# Fitting a minibinder to a bacterial MPN domain

The surface covered by this minibinder combined an arginine-rich helical stretch, a patch of neighboring strands and several loops. It belonged to an MPN domain-containing protein from Pseudomonadota, and it offered both nonpolar side chains to pack against and charges to pair with.

Target sequence: MIVTLPPDLIAKFEKALSRAGTREIGGVLVGEHVADEEFRVVDLSVQRSGGTESCFVRHPKKHRRFMRSFFRRTGADYARFNYLGEWHSHPLYLPVPSTTDLAQMQLIVEDGSDAPLFAVLLIIRLDGGERIELGATAFTPGSSPTRVEIRVQPRPADDPTLSGKPTLWSWQRSGWWRRQDINRRND

Starting binder sequence: MRKRKTLKEVAEMLIDWFKNGDKNNKKPYFSGKTGLTEDEVLDLLAEITILSAYDETFEELLERIK

This is the structural model for those sequences.
Amino acid sequence: MIVTLPPDLIAKFEKALSRAGTREIGGVLVGEHVADEEFRVVDLSVQRSGGTESCFVRHPKKHRRFMRSFFRRTGADYARFNYLGEWHSHPLYLPVPSTTDLAQMQLIVEDGSDAPLFAVLLIIRLDGGERIELGATAFTPGSSPTRVEIRVQPRPADDPTLSGKPTLWSWQRSGWWRRQDINRRND
Amino acid sequence: MRKRKTLKEVAEMLIDWFKNGDKNNKKPYFSGKTGLTEDEVLDLLAEITILSAYDETFEELLERIK
């Protein structure tokens, strides 16, 4: 799996982590399914509360308006644009998931039949206040977590965050739905 | 009456699509035929993705809406 980040979201992380200091902060990732096993982060939310130097507690209700705004901006094209996962910072630790992080993310994808089919955890560190370090892990029901390749690339010209409300004429693209079709093939 | 689908009916259609994908080769649309506003549709999508992923099951969501 590949996850692409635009440079302006890297700058957003730098700003948020600088303000938080040694406290963990985090939020929700929303993305676009751009190709087989390839996703682009479109936007992210920032929750500044609920963190300590070693722990981040998600408060889902704080992100409801962010998600609603994302679906409005993307024309409710939830097959192409949807929830991708979450992120949080490790200001005092390497950008790798703890045992607790791994267990919580596995619960998100396996907690009953109502979970997303997969989720990405992006962990971020601002090393020495100057350099962003990133680690990404993918979680799928019934499977061990896998490493995600991170790429930094400019936003496409038709990005909904750049051009306002997108048209619904892009019904031909598949998002999370396309991945289900691929998995259907085999015994 | 017959003119408007309930929030629960539309939520059930969305949840079925999220769970099963395109098995029926249909994606639910929230045209004027459902009688729902854009805001009502956007609220359901936000509830299904964020609250159901973290706070509640789809069953719990469906029980609290009409």

The 66-residue binder laid its second helix along target residues P60 to R72 and over Y83. Its first helix and the following loop met the target loop around Y78, while its third helix began beside target D114. All structures and binding outcomes described here were computed, not measured. In each round, a script mutated the current lead, meaning the best design so far, and the variant was compared with that lead.

## Helix 2 and its surroundings

Round 1 introduced L45A into binder helix 2, where the leucine had rested against target F71, A76 and Y78. The variant was predicted to bind more weakly and was set aside. Alanine still touched F71 and Y78 but lost A76, and the binder shifted. New contacts with target H63 and W177 apparently did not make up for the smaller nonpolar side chain.

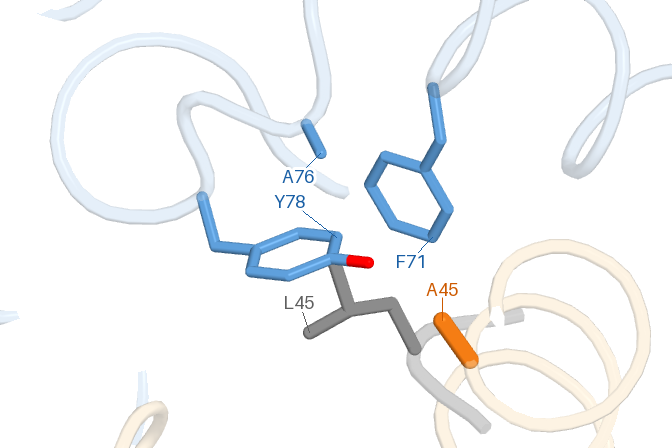
L45A is shown with target F71, A76 and Y78, the old side chain in gray, the new one in orange and target residues in blue. Here and below, any dashes link polar atoms that lie close in one sampled model; the text follows the consensus of the predictions, so the two can differ.

Round 2 combined A53Q in helix 2 with T57F in the loop after it. The alanine had grazed target I108 and P116, and the threonine had grazed D114. Together the mutations were expected to reduce affinity sharply, and the lead stood. No reliable binding arrangement emerged. Both side chains had grown, so crowding was plausible, but neither could be singled out.

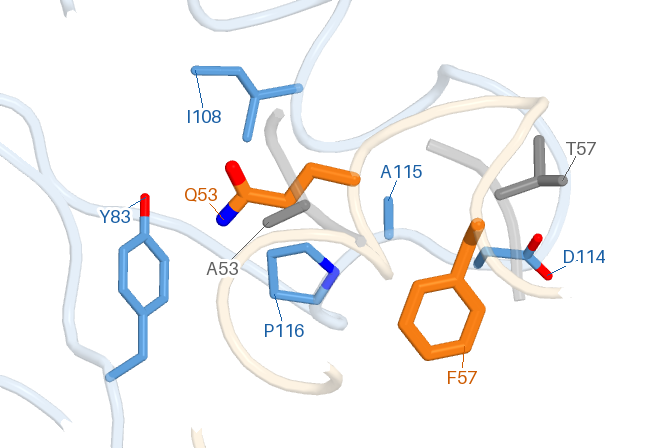
A53Q and T57F are overlaid on the earlier pose near target Y83, I108, D114 and P116.

In round 3, F18V replaced a helix 1 phenylalanine that lay against target Y78. This was predicted to stabilize the complex, and the variant became the current lead. Valine kept the Y78 contact. As the binder resettled, its T49 gained packing and a hydrogen bond with Y78, although its L45 lost target A76 and its K27 lost W171. The smaller side chain may have let helix 2 sit more favorably against the tyrosine.

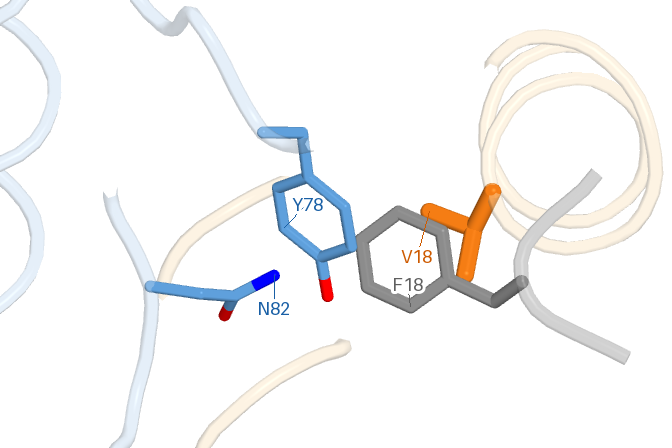
F18V is shown with target Y78 and N82.

Round 4 tested S31Q at a binder loop position with no consistent target contact. Predicted affinity was essentially unchanged, so serine stayed. Glutamine found no steady partner either, which probably explained the indifference.

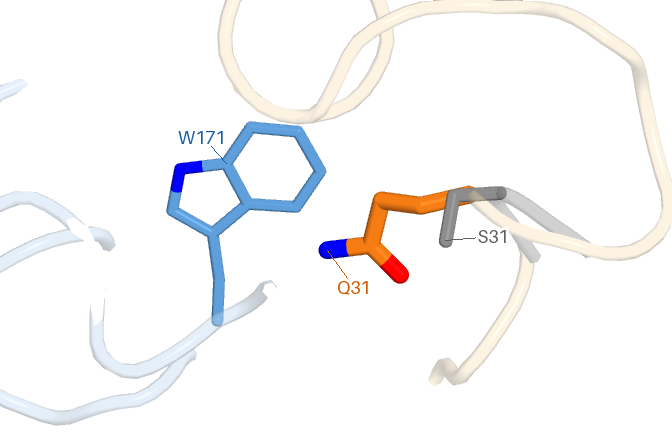
S31Q is shown near target W171, with the old binder overlaid on the new pose.

## The central helix and the start of helix 3

Round 5 made Y54F near the end of helix 2. The tyrosine had packed against target R58, P60, Y83 and I108 and formed hydrogen bonds to Y83 and E86. Much weaker binding was predicted, and tyrosine was retained. Phenylalanine, which lacks only the hydroxyl, held on to just R58 and P60. The binder moved, separating its I50 from target V28 and its D55 from P60. The hydroxyl therefore seemed to anchor the ring and, through it, this end of the helix.

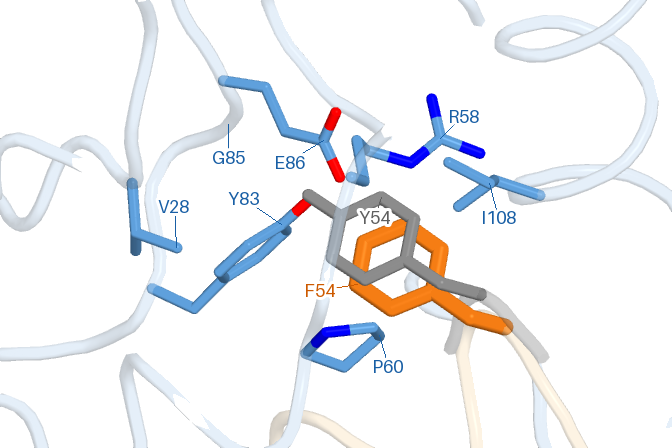
Y54F is shown with target R58, P60, Y83, E86 and I108.

The mutation in round 6 was A46P, at a helix 2 alanine nestled against target M67, R68 and F71. It was predicted to destabilize the complex severely and was dropped. The variant had no dependable pose. Proline cannot donate a helical backbone hydrogen bond, so it probably distorted the main binding helix.

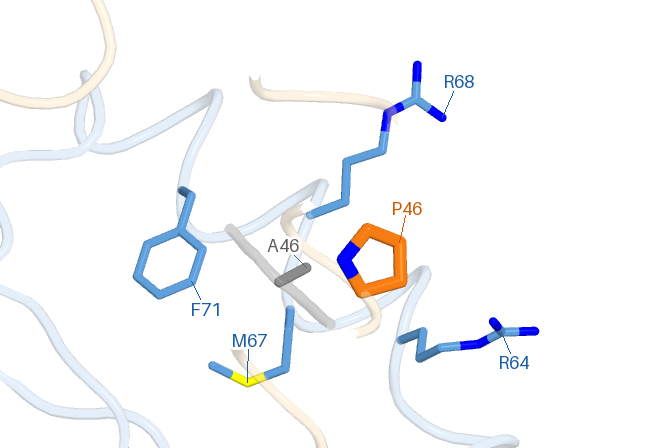
A46P is overlaid on the earlier pose beside target R64, M67, R68 and F71.

Round 7 brought I50L to helix 2, whose isoleucine had contacted target V28, M67 and Y83. The variant was predicted to bind about as tightly as the lead and did not replace it. Leucine kept M67 but otherwise turned to H63 and R64. In the shifted complex, binder Y54 lost its packing and hydrogen bond with target Y83, and binder D55 lost P60. The gains and losses appeared to cancel.

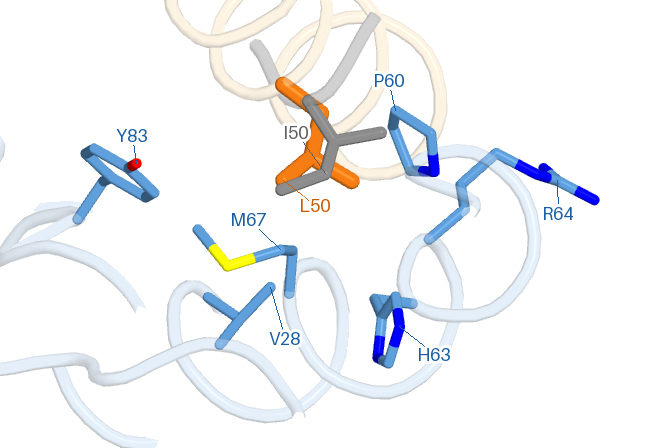
I50L is shown with target V28, H63, R64, M67 and Y83.

In round 8, F58I altered the start of helix 3, where phenylalanine had packed on target D114 and made a backbone hydrogen bond to it. The mutation was expected to reduce affinity and was not kept. Isoleucine still touched D114, but the pose changed and the hydrogen bond disappeared. Branching close to the main chain may have disturbed the geometry that bond needed.

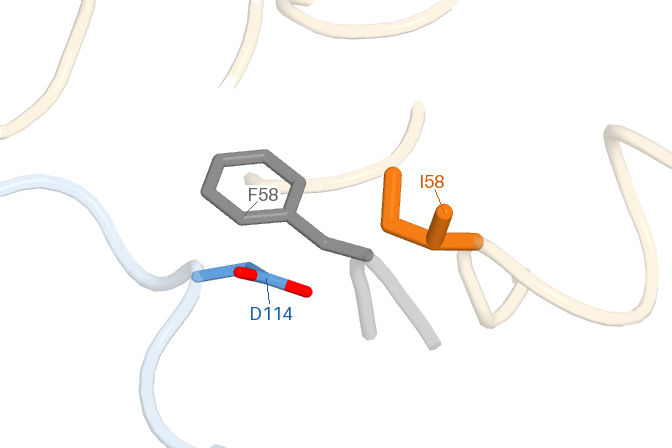
F58I is shown with target D114.

Round 9 tried I50V, again replacing the isoleucine that met target V28, M67 and Y83. A large loss of affinity was predicted, so isoleucine remained. The variant could not be placed on the target with confidence. Since leucine had been tolerated, the site seemed to need the reach of a larger aliphatic side chain more than one exact shape.

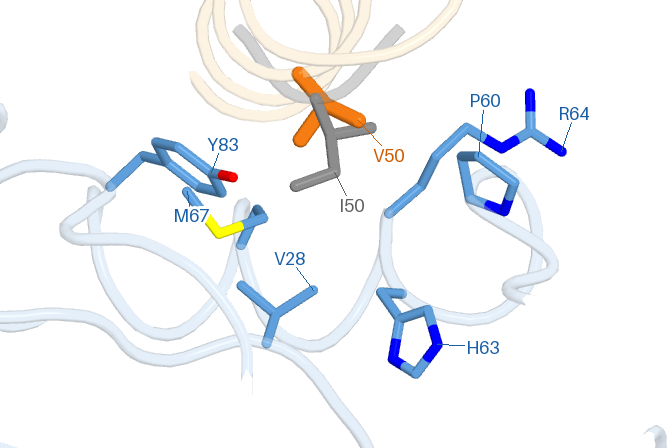
I50V is overlaid on the earlier pose near target V28, P60, M67 and Y83.

Round 10 substituted A46L at the alanine facing target M67, R68 and F71. This variant was predicted to bind far more weakly and was discarded, with no convincing pose found. Leucine suits helices well, so its bulk was the likely obstacle. Taken with the proline result, this suggested that the position needed a residue both small and comfortable in a helix.

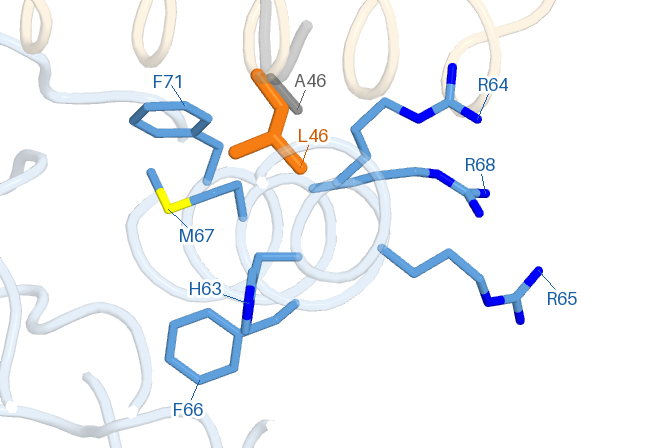
A46L is overlaid on the earlier pose beside target R64, M67, R68 and F71.

## The loops and the polar rim

Round 11 paired W17F in helix 1 with K27T in the following loop. The tryptophan had leaned on target Y78, while the lysine only brushed G75 and L168. The pair was predicted to destabilize the complex greatly and was not adopted. Its pose was too uncertain to interpret. Shrinking the ring beside Y78 might have mattered, but the two effects could not be separated.

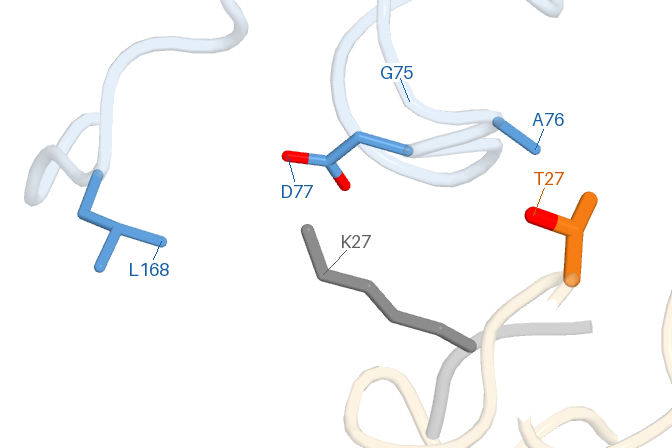
K27T is overlaid on the earlier pose near target G75, A76, D77 and L168.

In round 12, D22F replaced a binder loop aspartate that made only glancing contact with target A79. Affinity was expected to fall steeply, and the lead was unchanged. No trustworthy complex was obtained. A bulky ring may have obstructed the approach of the two loops or altered the shape of the binder's own.

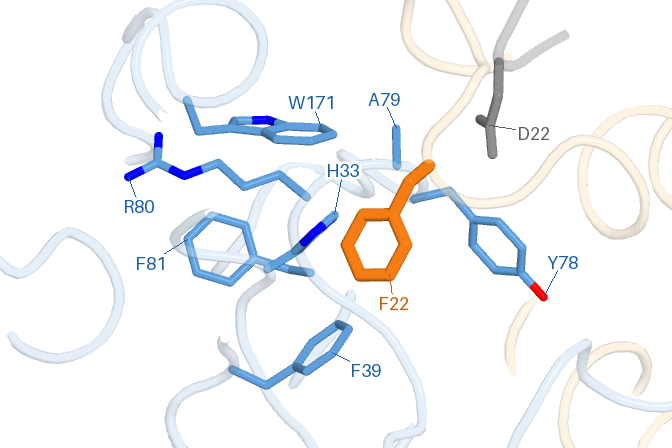
D22F is overlaid on the earlier pose near target Y78, A79, R80 and F81.

Round 13 made E47L in helix 2, where glutamate had formed a salt bridge with target R64. The prediction was for much weaker binding, so glutamate stayed. Leucine packed against the arginine but could not balance its charge. Binder D43 paired with target R64 instead, and the shifted pose brought the binder's own R64 close to target K61. Losing the original salt bridge and bringing positive charges together probably both contributed.

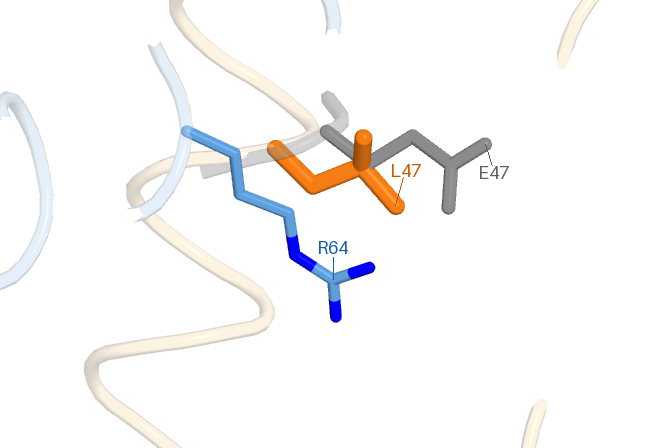
E47L is shown with target R64.

Round 14 introduced N25D at a binder loop residue with no lasting target contact. The mutation was expected to enhance affinity and joined F18V in the current lead. Aspartate had no steady partner either, although the binder shifted and its K23 came to rest on target A79. The contacts did not directly explain the gain, which may have reflected a change in the lysine-rich loop itself.

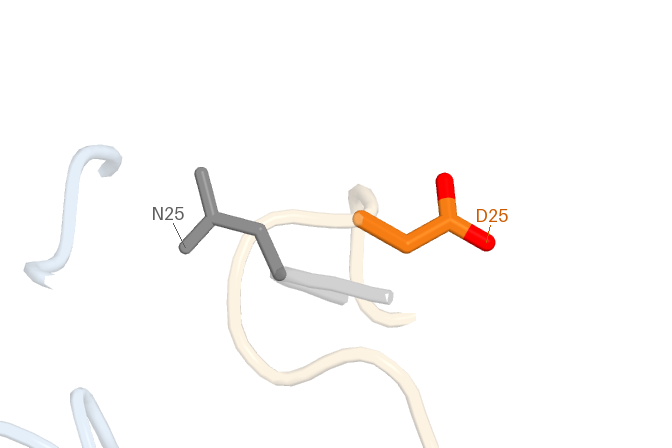
N25D is shown with the old binder overlaid on the new pose and no target residue close enough to draw.

Round 15 combined V18G in helix 1 with F30R in the loop. In the current lead, the valine touched target Y78 and W177, and the phenylalanine touched A76. The double mutant was predicted to bind much more weakly and was abandoned. It lacked a credible pose. Each mutation removed a nonpolar side chain from the interface, and glycine could also have loosened the helix, so either might have been responsible.

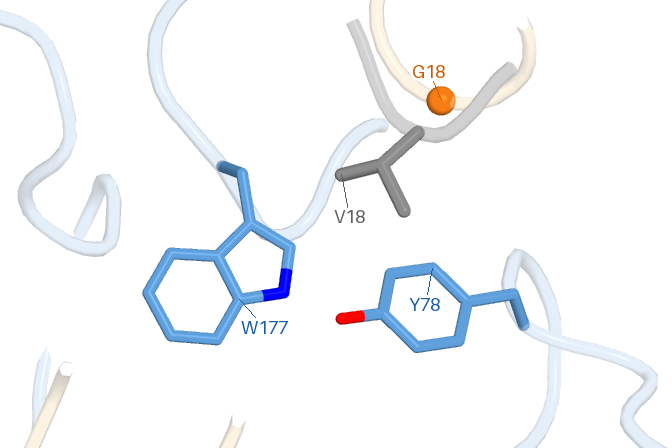
V18G is overlaid on the earlier pose with target Y78 and W177.

Round 16 tested T57V at the loop threonine that skimmed target D114. Marked destabilization of the complex was predicted, and the mutation was left behind. No well-defined pose resulted, and so faint a contact did not explain the loss. Valine resembles threonine in shape but has no hydroxyl, a group that may have supported the turn into helix 3.

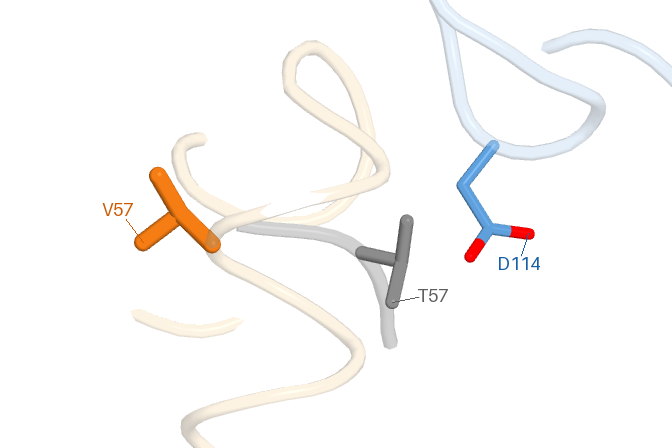
T57V is overlaid on the earlier pose beside target D114.

Round 17 changed both binder loops with D22G and T57S. The aspartate by then had no stable target contact, and the threonine still skimmed D114. This variant was predicted to bind more tightly and became the current lead. G22 formed a backbone-to-backbone hydrogen bond with target A79, while S57 remained barely in contact with D114. Binder N24 gained a hydrogen bond to target D77, and binder K27 gained one to the backbone of G75, although binder K23 left A79. Glycine may have let its loop fit more closely, and serine preserved a hydroxyl, but neither mutation was tested alone.

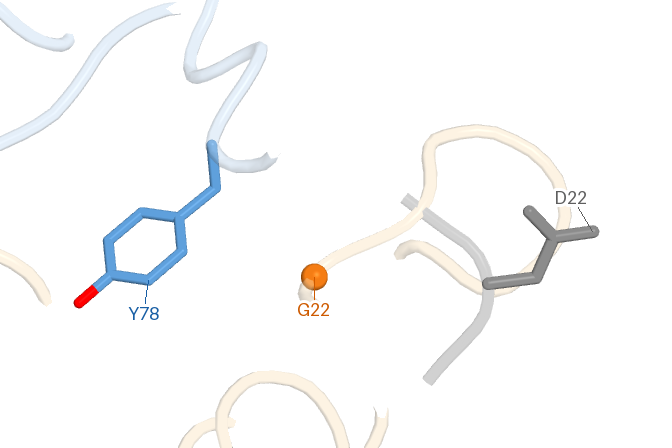
D22G is shown near target Y78, with the old binder overlaid on the new pose.

In round 18, N24E replaced the loop asparagine that was hydrogen-bonded to target D77. No appreciable change in affinity was predicted, and asparagine was kept. Glutamate gave up the bond and placed a negative charge near D77. The contacts did not explain why this cost so little, although water may have screened the repulsion.

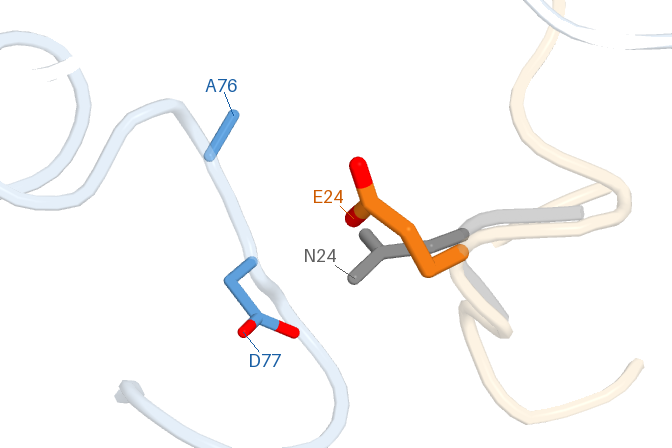
N24E is shown with target A76 and D77, with the old binder overlaid on the new pose.

## The interface as a whole

The best design came from round 17 and carried F18V, D22G, N25D and T57S. It was predicted to bind far more tightly than the starting binder, with a confidently modelled interface.

Final binder sequence: MRKRKTLKEVAEMLIDWVKNGGKNDKKPYFSGKTGLTEDEVLDLLAEITILSAYDESFEELLERIK

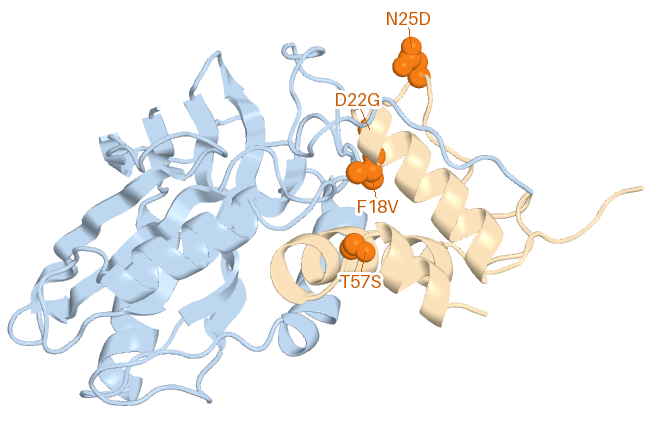
The whole final complex is shown with the target in pale blue, the binder in pale orange and the side chains that differ from the start as orange spheres.

The predictions favored a binder anchored by helix 2. They called for a tyrosine at binder position 54, whose hydroxyl reached target Y83 and E86, and an acidic residue at 47 opposite target R64. Between these anchors, position 50 needed isoleucine or leucine against target M67. Nearby, position 46 suited a small helix-forming alanine, and position 45 did better with leucine than alanine against target F71 and Y78.

Around that core, the predictions preferred valine to phenylalanine at binder position 18, beside target Y78, and phenylalanine to isoleucine at 58, beside target D114. They also favored aspartate at 25 and, as a pair, glycine at 22 with serine at 57. Positions 24 and 31 tolerated the polar replacements tried. The changes to avoid were bulk at 22 or 46, proline at 46, shorter side chains at 45 or 50, and loss of the charge at 47 or the hydroxyl at 54 or 57.